The target is UPF0235 protein EAL2_c07290 from Eubacteriales.

Target sequence: MDFMEKYIAELESSGRVSLKIKVTPKMSKTEFKKELSDGTLKLNIKSAPEKGKGNKEIMGYLAALFSVSESCITILTGETSPQKTVIIRKN

Starting antibody Fv, with heavy (HC) and light (LC) chains each numbered sequentially: VH: QVQLVQSGAEVKKPGASVKVSCKGSGYIFTFYYIHWVRQAPGQRLEWIGEIDPANGKTKYNQKFKGRVTLTVDISASTAYMELSSLRSEDTAVYYCARSRRIMPFDIWGQGTLVTVSS VL: DVVMTQSPLSLPVTPGEPASISCRSSQSLLDSDGNNFFNWYLQKPGQSPQLLIYGAPWEFSGVPDRFSGSGSGTDFTLKISRVEAEDVGVYYCMQGLHSPLTFGQGTKVEIK

Folding the sequences together gives this model.
């Protein structure tokens, strides 16, 4: 997950980071797989593609990975889409 | 590649001090705490303390109060642990590890064997 | 100090069998934000510990899919769905919420 270090560093240095995510549901574990050349981060999640379940898993995973509360995380666009923009802000 | 590289093994006599170094590379050193953990032969892992490289602030396990000092050299991306008044019971492998709140110790140094014998 | 109690302490397994390790904390590891400050580490023979599971269900990068974590608050479980020879070593749980940080006794997993 070396490609995620720059996003973690950006949150720590500027207090905010924006993530472009493409979600693949029904996978065996929750993890970022790679960053595409356009900056899209491919994220595998365990949840089936049901309303709200995937987003809750994503919020919990990001909170843990970035060491923040879930209240710091906003799905800005794509709430019902596999293609999402997520904003993380520190208090 | 993110890594922590520690100084080599030490042999010390009782009453001496030891200073172990831990050099970080491949990441921004000041964004992660450095923790120190030891493991005596056949024993569980034991937390010694932590330091925030950004400001030098430390916390220590009370068991080591007065004998351990944690420092950093930011320009060298290096943390140090100094343990004084050594006893045979301090014989252990000493590890550094980097940490964030929820994901502590995601990267560990290779360990430094400190042997204290008369 | 928060006491971390692992069970079992010794776990001989046949390759391909499932394995399960439990860890109980003497105090809750759940903070006010809903995060569990609980982790699993594997120390293979002659190596430094390596992170397997953090925060309590999240698998660390590069950890095989056969490893999974569960639990919240005081009771946590690590499962290996099918043990492989490379999984031998000592498994430690650790709490990161209360100072001093404390580890479990270790569970030695070995091939019988």
């Amino acid at each position: 997950m070396d490609f995620m270090e720059k996003y973690i560093a950006e949150l720590e240095s500027s207090g905010r980071v924006s993530l472009k995510i493409k979600v693949t549901p029904k996978m065996s574990k929750t993890e970022f797989k790679k960053e595409l050349s356009d900056g899209t981060l491919k994220l595998n999640i365990k949840s089936a593609p049901e309303k709200g379940k995937g987003n809750k898993e994503i919020m919990g995973y990001l909170a843990a990975l970035f060491s923040v509360s879930e209240s710091c995380i906003t799905i800005l666009t794509g709430e019902t889409s596999p293609q999402k923009t997520v904003i993380i802000r520190k208090n | 590649q993110v890594q922590l590289v520690q100084s080599g093994a030490e042999v010390k006599k009782p009453g001496a001090s030891v200073k172990v170094s831990c050099k970080g590379s491949g990441y921004i050193f000041t964004f992660y705490y450095i923790h120190w953990v030891r493991q005596a032969p056949g024993q569980r892992l034991e937390w010694i303390g932590e330091i925030d490289p950004a400001n030098g602030k430390t916390k220590y396990n009370q068991k080591f109060k007065g004998r351990v000092t944690l420092t950093v050299d930011i320009s060298a991306s290096t943390a140090y642990m100094e343990l004084s008044s050594l006893r045979s019971e301090d014989t252990a492998v000493y590890y550094c590890a980097r940490s964030r709140r929820i994901m502590p110790f995601d990267i560990w140094g290779q360990g430094t064997l400190v042997t204290v014998s008369s | 100090d928060v006491v971390m109690t692992q069970s079992p302490l010794s776990l001989p397994v046949t390759p391909g069998e499932p394995a399960s390790i439990s860890c109980r904390s003497s105090q809750s590891l759940l903070d006010s934000d809903g995060n569990n400050f609980f982790n699993w580490y594997l120390q293979k023979p002659g190596q430094s510990p390596q992170l397997l599971i953090y925060g309590a269900p999240w698998e660390f990068s590069g950890v095989p899919d056969r490893f999974s974590g569960s639990g919240s608050g005081t009771d946590f479980t690590l499962k290996i769905s099918r043990v492989e020879a490379e999984d031998v070593g000592v498994y430690y749980c650790m709490q990161g919420l209360h100072s001093p940080l404390t580890f479990g006794q270790g569970t030695k997993v070995e091939i019988k």

All structures and outcomes described here are computed predictions of the binding interface, not measurements.

Round 1 makes the swap LC E59Y in CDR-L2, where Glu59 lies against target Lys29 and forms a salt bridge with Lys46. The variant looks like a worse predicted binder than the starting design, which remains the reference (the best design so far). The tyrosine cannot be placed reliably, but its bulky ring may fit poorly beside these lysines.

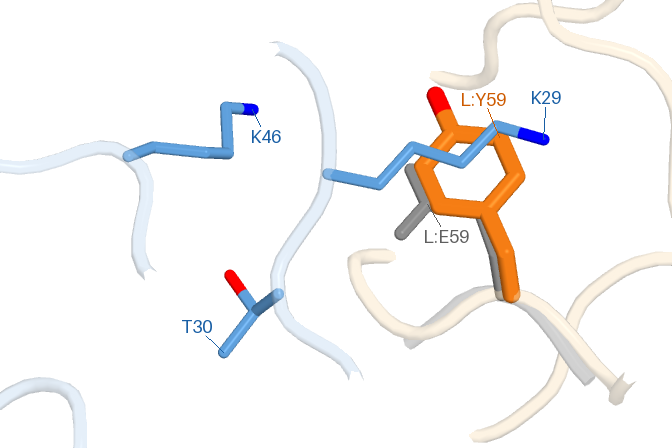
LC E59Y near target Lys29, Thr30 and Lys46, with the old side chain gray, the new one orange and target residues blue. Here and below, any dashes link polar atoms that lie close in one sampled model; the description keeps to bonds found in a majority of the models.

Round 2 tests HC R100V/R101L in CDR-H3. Arg100 rests on target Ile8, while Arg101 only grazes target Ser67. Predicted affinity turns out far lower. No dependable binding geometry emerges; the shorter, uncharged side chains may lack the reach or polarity needed here, though neither swap is isolated.

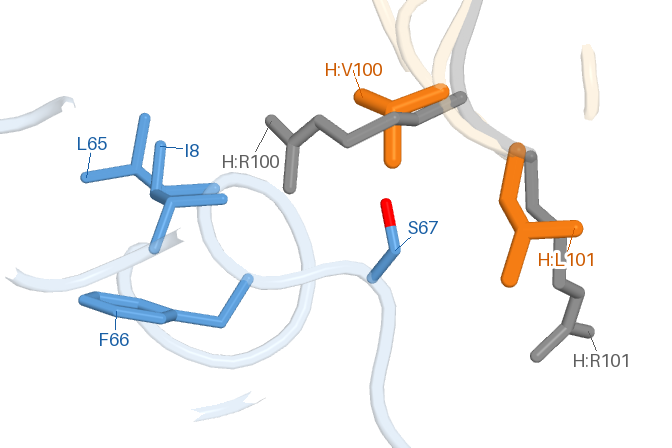
HC R100V/R101L overlaid on the reference pose, with target Ile8, Leu65, Phe66 and Ser67.

Round 3 combines HC R100V with LC W58Y/S61M. HC Arg100 contacts target Ile8, LC Trp58 covers target Thr30, Gly60, Tyr61 and Ala64, and LC Ser61 touches target Met1 and hydrogen-bonds to its backbone. The set is predicted to underperform the reference by a wide margin. With the complex uncertain and separate contact sites altered together, no single cause can be assigned.

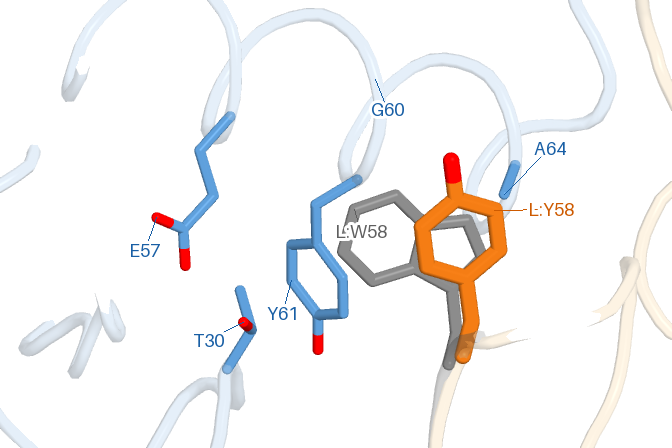
LC W58Y overlaid on the reference pose, with target Thr30, Gly60, Tyr61 and Ala64.

Round 4 introduces LC W58Y/E59L, replacing the tryptophan over the target's Gly60 patch and the glutamate paired with target Lys46. In silico, the pair should lower affinity sharply. The new contacts are unresolved. Glycine and alanine leave a shallow surface on a helix, which tyrosine plausibly covers less well than the broader indole.

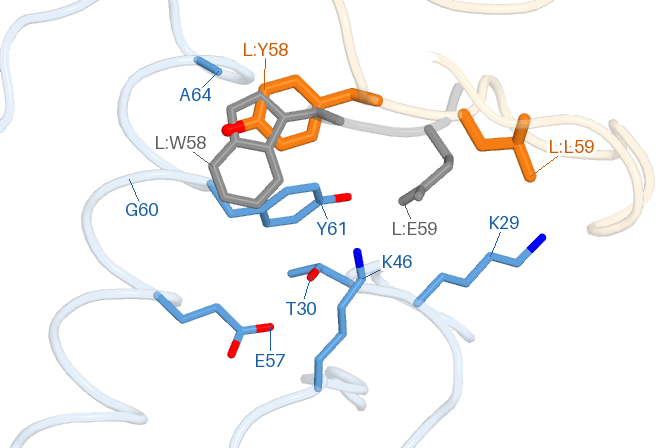
LC W58Y/E59L with target Lys29, Thr30, Lys46, Gly60 and Tyr61.

Round 5 makes HC I102F, at a CDR-H3 isoleucine that touches target Ala64. The variant looks like a better binder in the model and becomes the reference. Phe102 keeps that contact, extends to target Ser67 and Val68, and hydrogen-bonds to Ser67 through its own backbone. HC Arg100 also reaches Ser67, while LC Asp33 and Asp65 lose their packing against target Ser69 and Ser28, respectively. The larger ring probably seats the loop more fully against the end of the target helix.

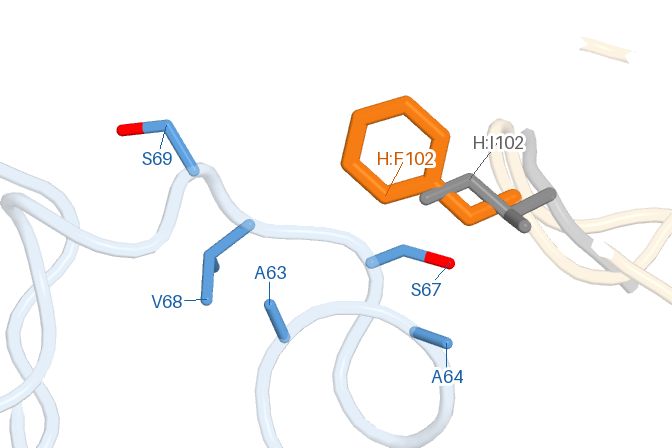
HC I102F with target Ala64, Ser67 and Val68.

Round 6 joins HC M103V to LC W58H/E59D. HC Met103 lies on target Leu65, LC Trp58 on the Gly60 patch, and LC Glu59 beside target Lys29 and Lys46. Computed affinity comes out far lower. The variant has no trustworthy pose, perhaps because every replacement is shorter or smaller and leaves target surface uncovered.

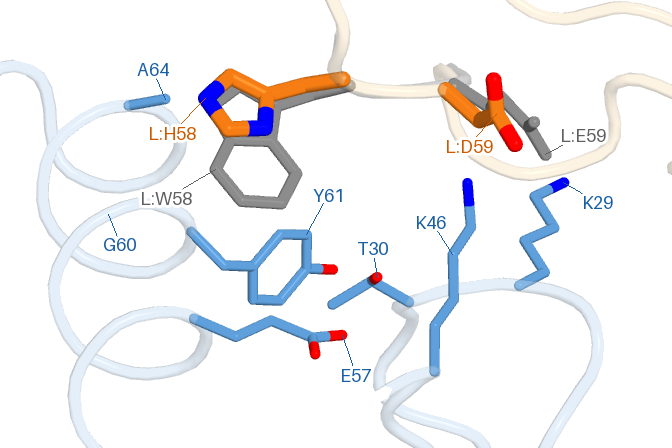
LC W58H/E59D overlaid on the reference pose, with target Lys29, Lys46, Gly60 and Tyr61.

Round 7 tests HC Y32K in CDR-H1, where Tyr32 hydrogen-bonds to target Glu5. The swap is predicted to underperform the reference. Lys32 forms salt bridges with target Glu5 and Glu12, but HC Arg100 loses contact with target Ser67. Exposed ion pairs often barely repay the cost of shedding water, so they may not make up for the missing tyrosine.

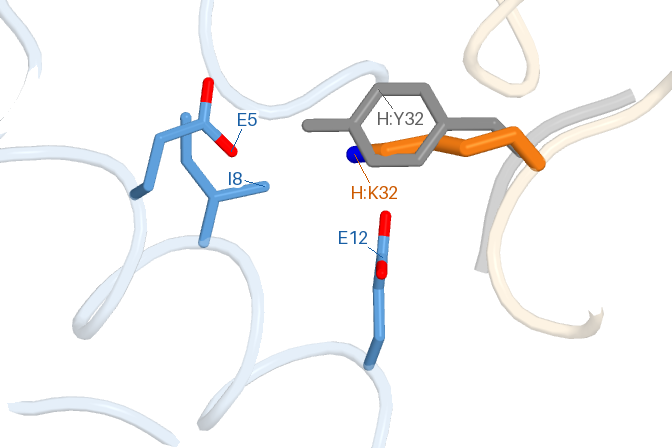
HC Y32K with target Glu5, Ile8 and Glu12.

Round 8 combines HC F102T/M103R with LC E59L. HC Phe102 spans target Ala64, Ser67 and Val68, HC Met103 meets target Leu65, and LC Glu59 engages target Lys29 and Lys46. In silico, these swaps should lower affinity. Thr102 touches and hydrogen-bonds to target Ser67 alone, Arg103 finds no steady partner, and Leu59 keeps only target Lys29. The neighbouring contacts that shift in round 5 revert, which suggests that losing the ring contributes.

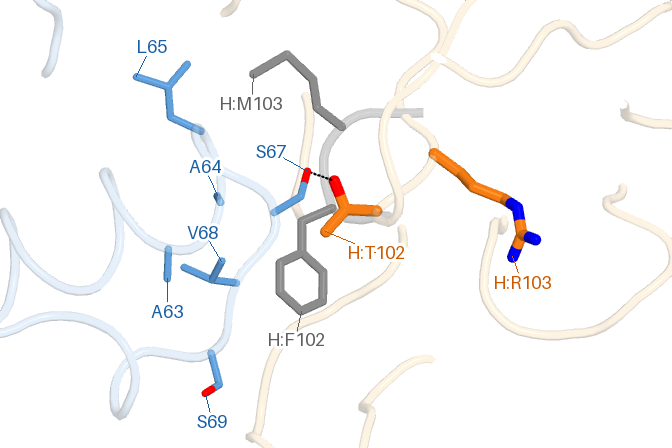
HC F102T/M103R with target Ala64, Leu65, Ser67 and Val68.

Round 9 pairs HC R101L with LC W58L/F60W. HC Arg101 brushes target Ser67, LC Trp58 covers the Gly60 patch, and the backbone of LC Phe60 hydrogen-bonds to target Lys29. The variant looks like a far worse predicted binder than the reference. Its placement is uncertain; leucine may be a poor substitute for the flat indole, although the other swaps could also matter.

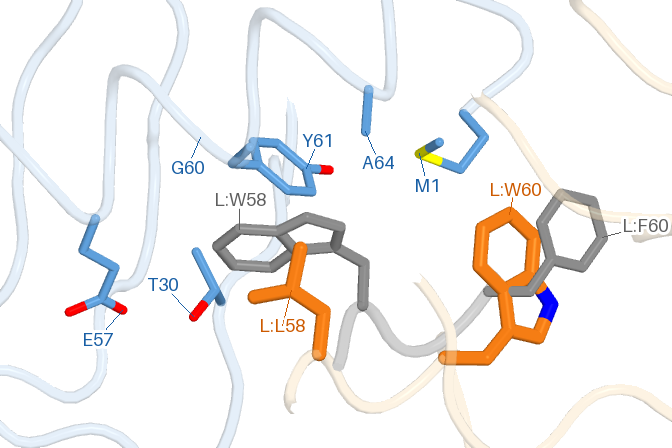
LC W58L/F60W with target Met1, Thr30, Gly60 and Tyr61.

Round 10 makes HC M103P, removing the methionine that lies on target Leu65. Predicted affinity turns out essentially unchanged, and the reference stays. Pro103 makes no lasting contact, and HC Phe102 loses target Ala64, Val68 and its backbone bond to Ser67, while LC Asp33 gains a hydrogen bond to target Ser69. That bond, or a stiffer loop, may offset the losses.

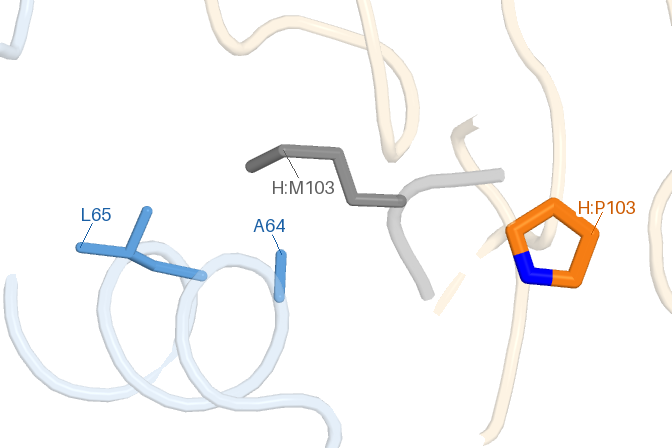
HC M103P with target Ala64 and Leu65.

Round 11 introduces LC Y54I/W58Q/E59A. Framework Tyr54 touches target Ala64, Trp58 covers the adjoining Gly60 patch, and Glu59 meets target Lys29 and Lys46. The set is predicted to fall far behind the reference. No reliable complex is obtained, plausibly because removing both aromatic rings strips much of the LC surface facing the target helix.

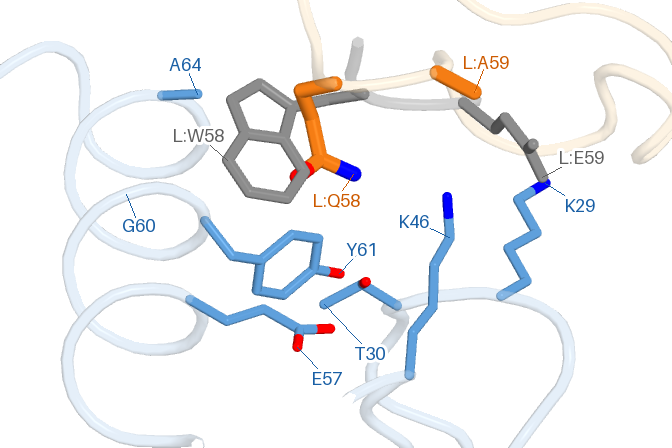
LC W58Q/E59A with target Lys29, Lys46, Tyr61 and Ala64.

Round 12 tests HC Y32F/R100F with LC F60Q. HC Tyr32 hydrogen-bonds to target Glu5, HC Arg100 contacts target Ile8 and Ser67, and the LC Phe60 backbone bonds to target Lys29. In silico, the combination should greatly lower affinity. The new contacts cannot be read with confidence. Losing a hydroxyl and a positive charge beside the target's acidic first helix is one possible cause.

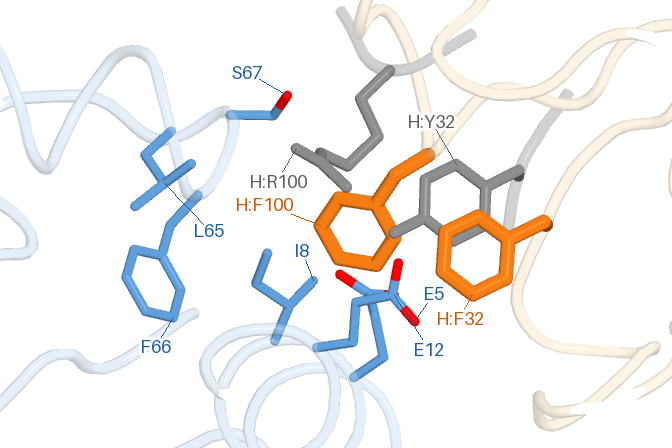
HC Y32F/R100F with target Glu5, Ile8, Glu12 and Ser67.

Round 13 makes LC E59L alone, at the glutamate that touches target Lys29 and pairs with Lys46. In the model it looks like neither a better nor a worse binder, and it is not kept. Leu59 still lies against target Lys29, and LC Asp65 again packs against target Ser28. The salt bridge thus appears dispensable, pointing to tyrosine's shape in round 1 and, less directly, to W58Y in round 4.

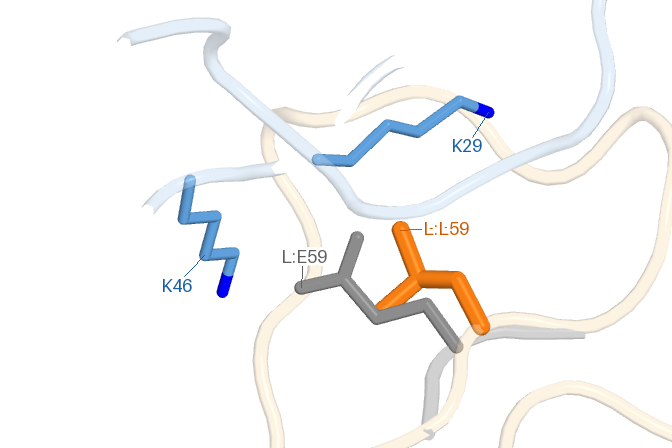
LC E59L with target Lys29 and Lys46.

Round 14 introduces HC M103P/P104K. Met103 rests on target Leu65, whereas Pro104 has no stable contact. Predicted affinity turns out higher, and both swaps enter the reference. Pro103 has no steady partner, but Lys104 hydrogen-bonds to the backbone of target Ala64 and Leu65. LC Asp33 now touches and hydrogen-bonds to target Ser69, while HC Arg100 loses target Ser67 and LC Trp58 loses target Ala64. Since M103P alone is neutral, the gain is attributable to P104K, at least beside Pro103. The lysine's amine probably caps the free carbonyls at the helix's C-terminal end.

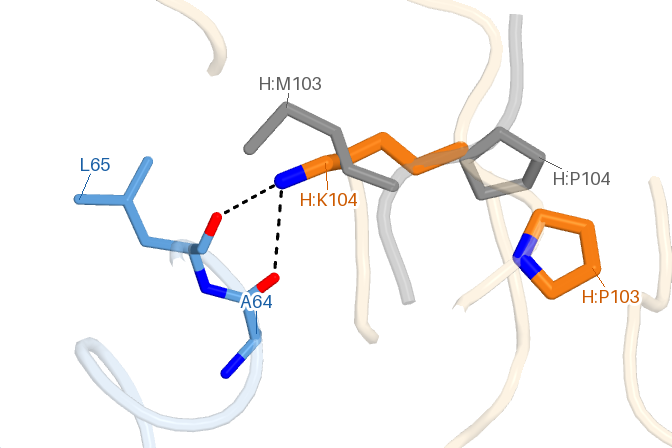
HC M103P/P104K with target Ala64 and Leu65.

Round 15 tests LC A56G, at a CDR-L2 alanine with no persistent target contact. The variant is predicted to roughly match the reference and is not carried forward. Gly56 is likewise unengaged, so the methyl group seems to matter little.

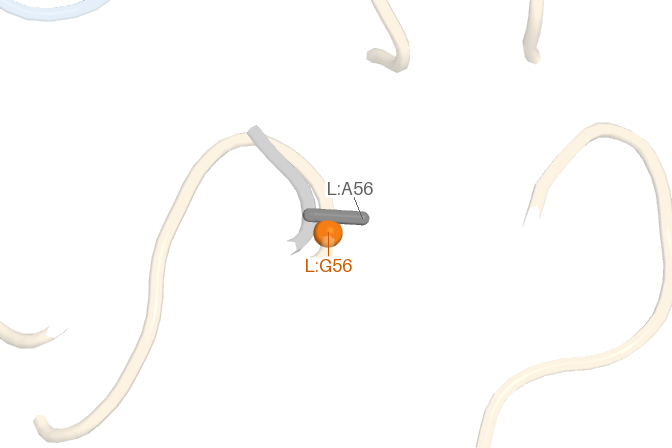
LC A56G, with no target residue close enough to draw.

Round 16 combines HC I28V in CDR-H1 with LC D31S/N36Q in CDR-L1; none of the original residues touches the target consistently. In silico, the set should raise affinity, and it becomes the reference. The new residues also lack steady contacts. Elsewhere, LC Asn35 gains a hydrogen bond to the backbone of target Val68, HC Asp106 no longer sits close to the like charge of target Glu5, and HC Phe102 loses target Ala64. The benefit is presumably indirect and cannot be assigned to one swap.

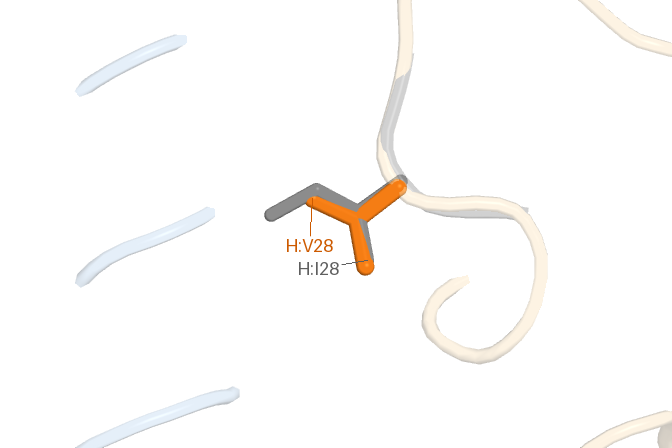
HC I28V, with no target residue close enough to draw.

Round 17 pairs HC F31H with LC D33Q. HC Phe31 lies across target Ala9, Glu12 and Ser13, and LC Asp33 touches and hydrogen-bonds to target Ser69. The variant looks like a far worse predicted binder. His31 keeps target Ala9 and Glu12 but not Ser13, and Gln33 touches target Ser69 without the hydrogen bond. HC Arg100 also loses its packing against target Glu12, and HC Phe102 its backbone bond to target Ser67. Both regions of the site seem to loosen, though each swap's share is unknown.

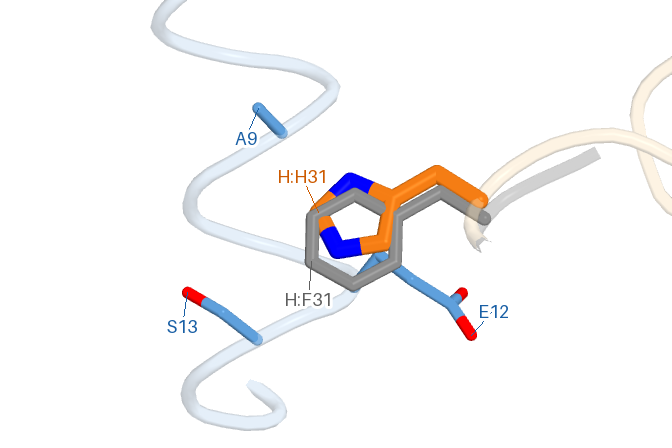
HC F31H with target Ala9, Glu12 and Ser13.

The best design overall is that of round 16, carrying HC I28V/I102F/M103P/P104K and LC D31S/N36Q. It is predicted to bind far better than the starting design, and its interface is modelled with confidence.

Final sequence: VH: QVQLVQSGAEVKKPGASVKVSCKGSGYVFTFYYIHWVRQAPGQRLEWIGEIDPANGKTKYNQKFKGRVTLTVDISASTAYMELSSLRSEDTAVYYCARSRRFPKFDIWGQGTLVTVSS VL: DVVMTQSPLSLPVTPGEPASISCRSSQSLLSSDGNQFFNWYLQKPGQSPQLLIYGAPWEFSGVPDRFSGSGSGTDFTLKISRVEAEDVGVYYCMQGLHSPLTFGQGTKVEIK

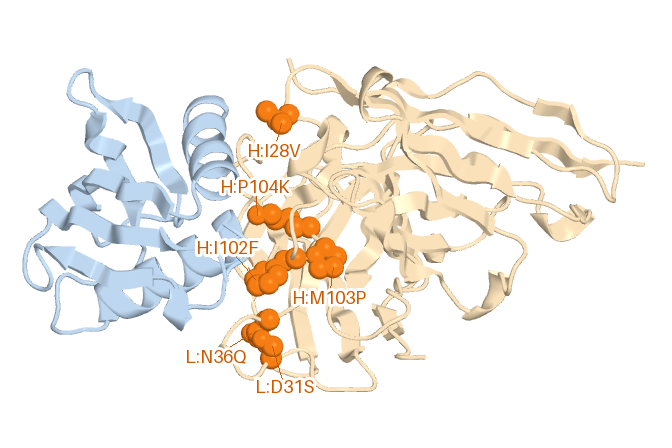
The final complex, with the target pale blue, the binder pale orange and side chains that differ from the start as orange spheres.

For this target, the predictions favor a binder that grips the helix end and loop from Ala64 to Ser69. That means an aromatic ring at HC 102, a lysine at HC 104 (tested beside Pro103) to bond with the target backbone, and short polar partners at LC Asp33 and Asn35. Along the target's acidic first helix, the favored design keeps HC Phe31 for packing, HC Tyr32 for a hydrogen bond, and HC Arg98 and Arg100 for salt bridges to target Glu5 and Glu12. Broad aromatics, LC Trp58 and Tyr54, cover the target helix from Glu57 to Leu65, while LC Ser61, Val63 and Asp65 hold target Met1 and Lys29.

Leucine at LC 59, glycine at LC 56 and proline at HC 103 appear tolerated. The predictions disfavor tyrosine at LC 59, lysine at HC 32 despite its added salt bridges, and HC F31H together with LC D33Q. Every variant that replaces LC Trp58 or HC Arg100 fares far worse in the model, so both are best retained, although neither is ever changed alone.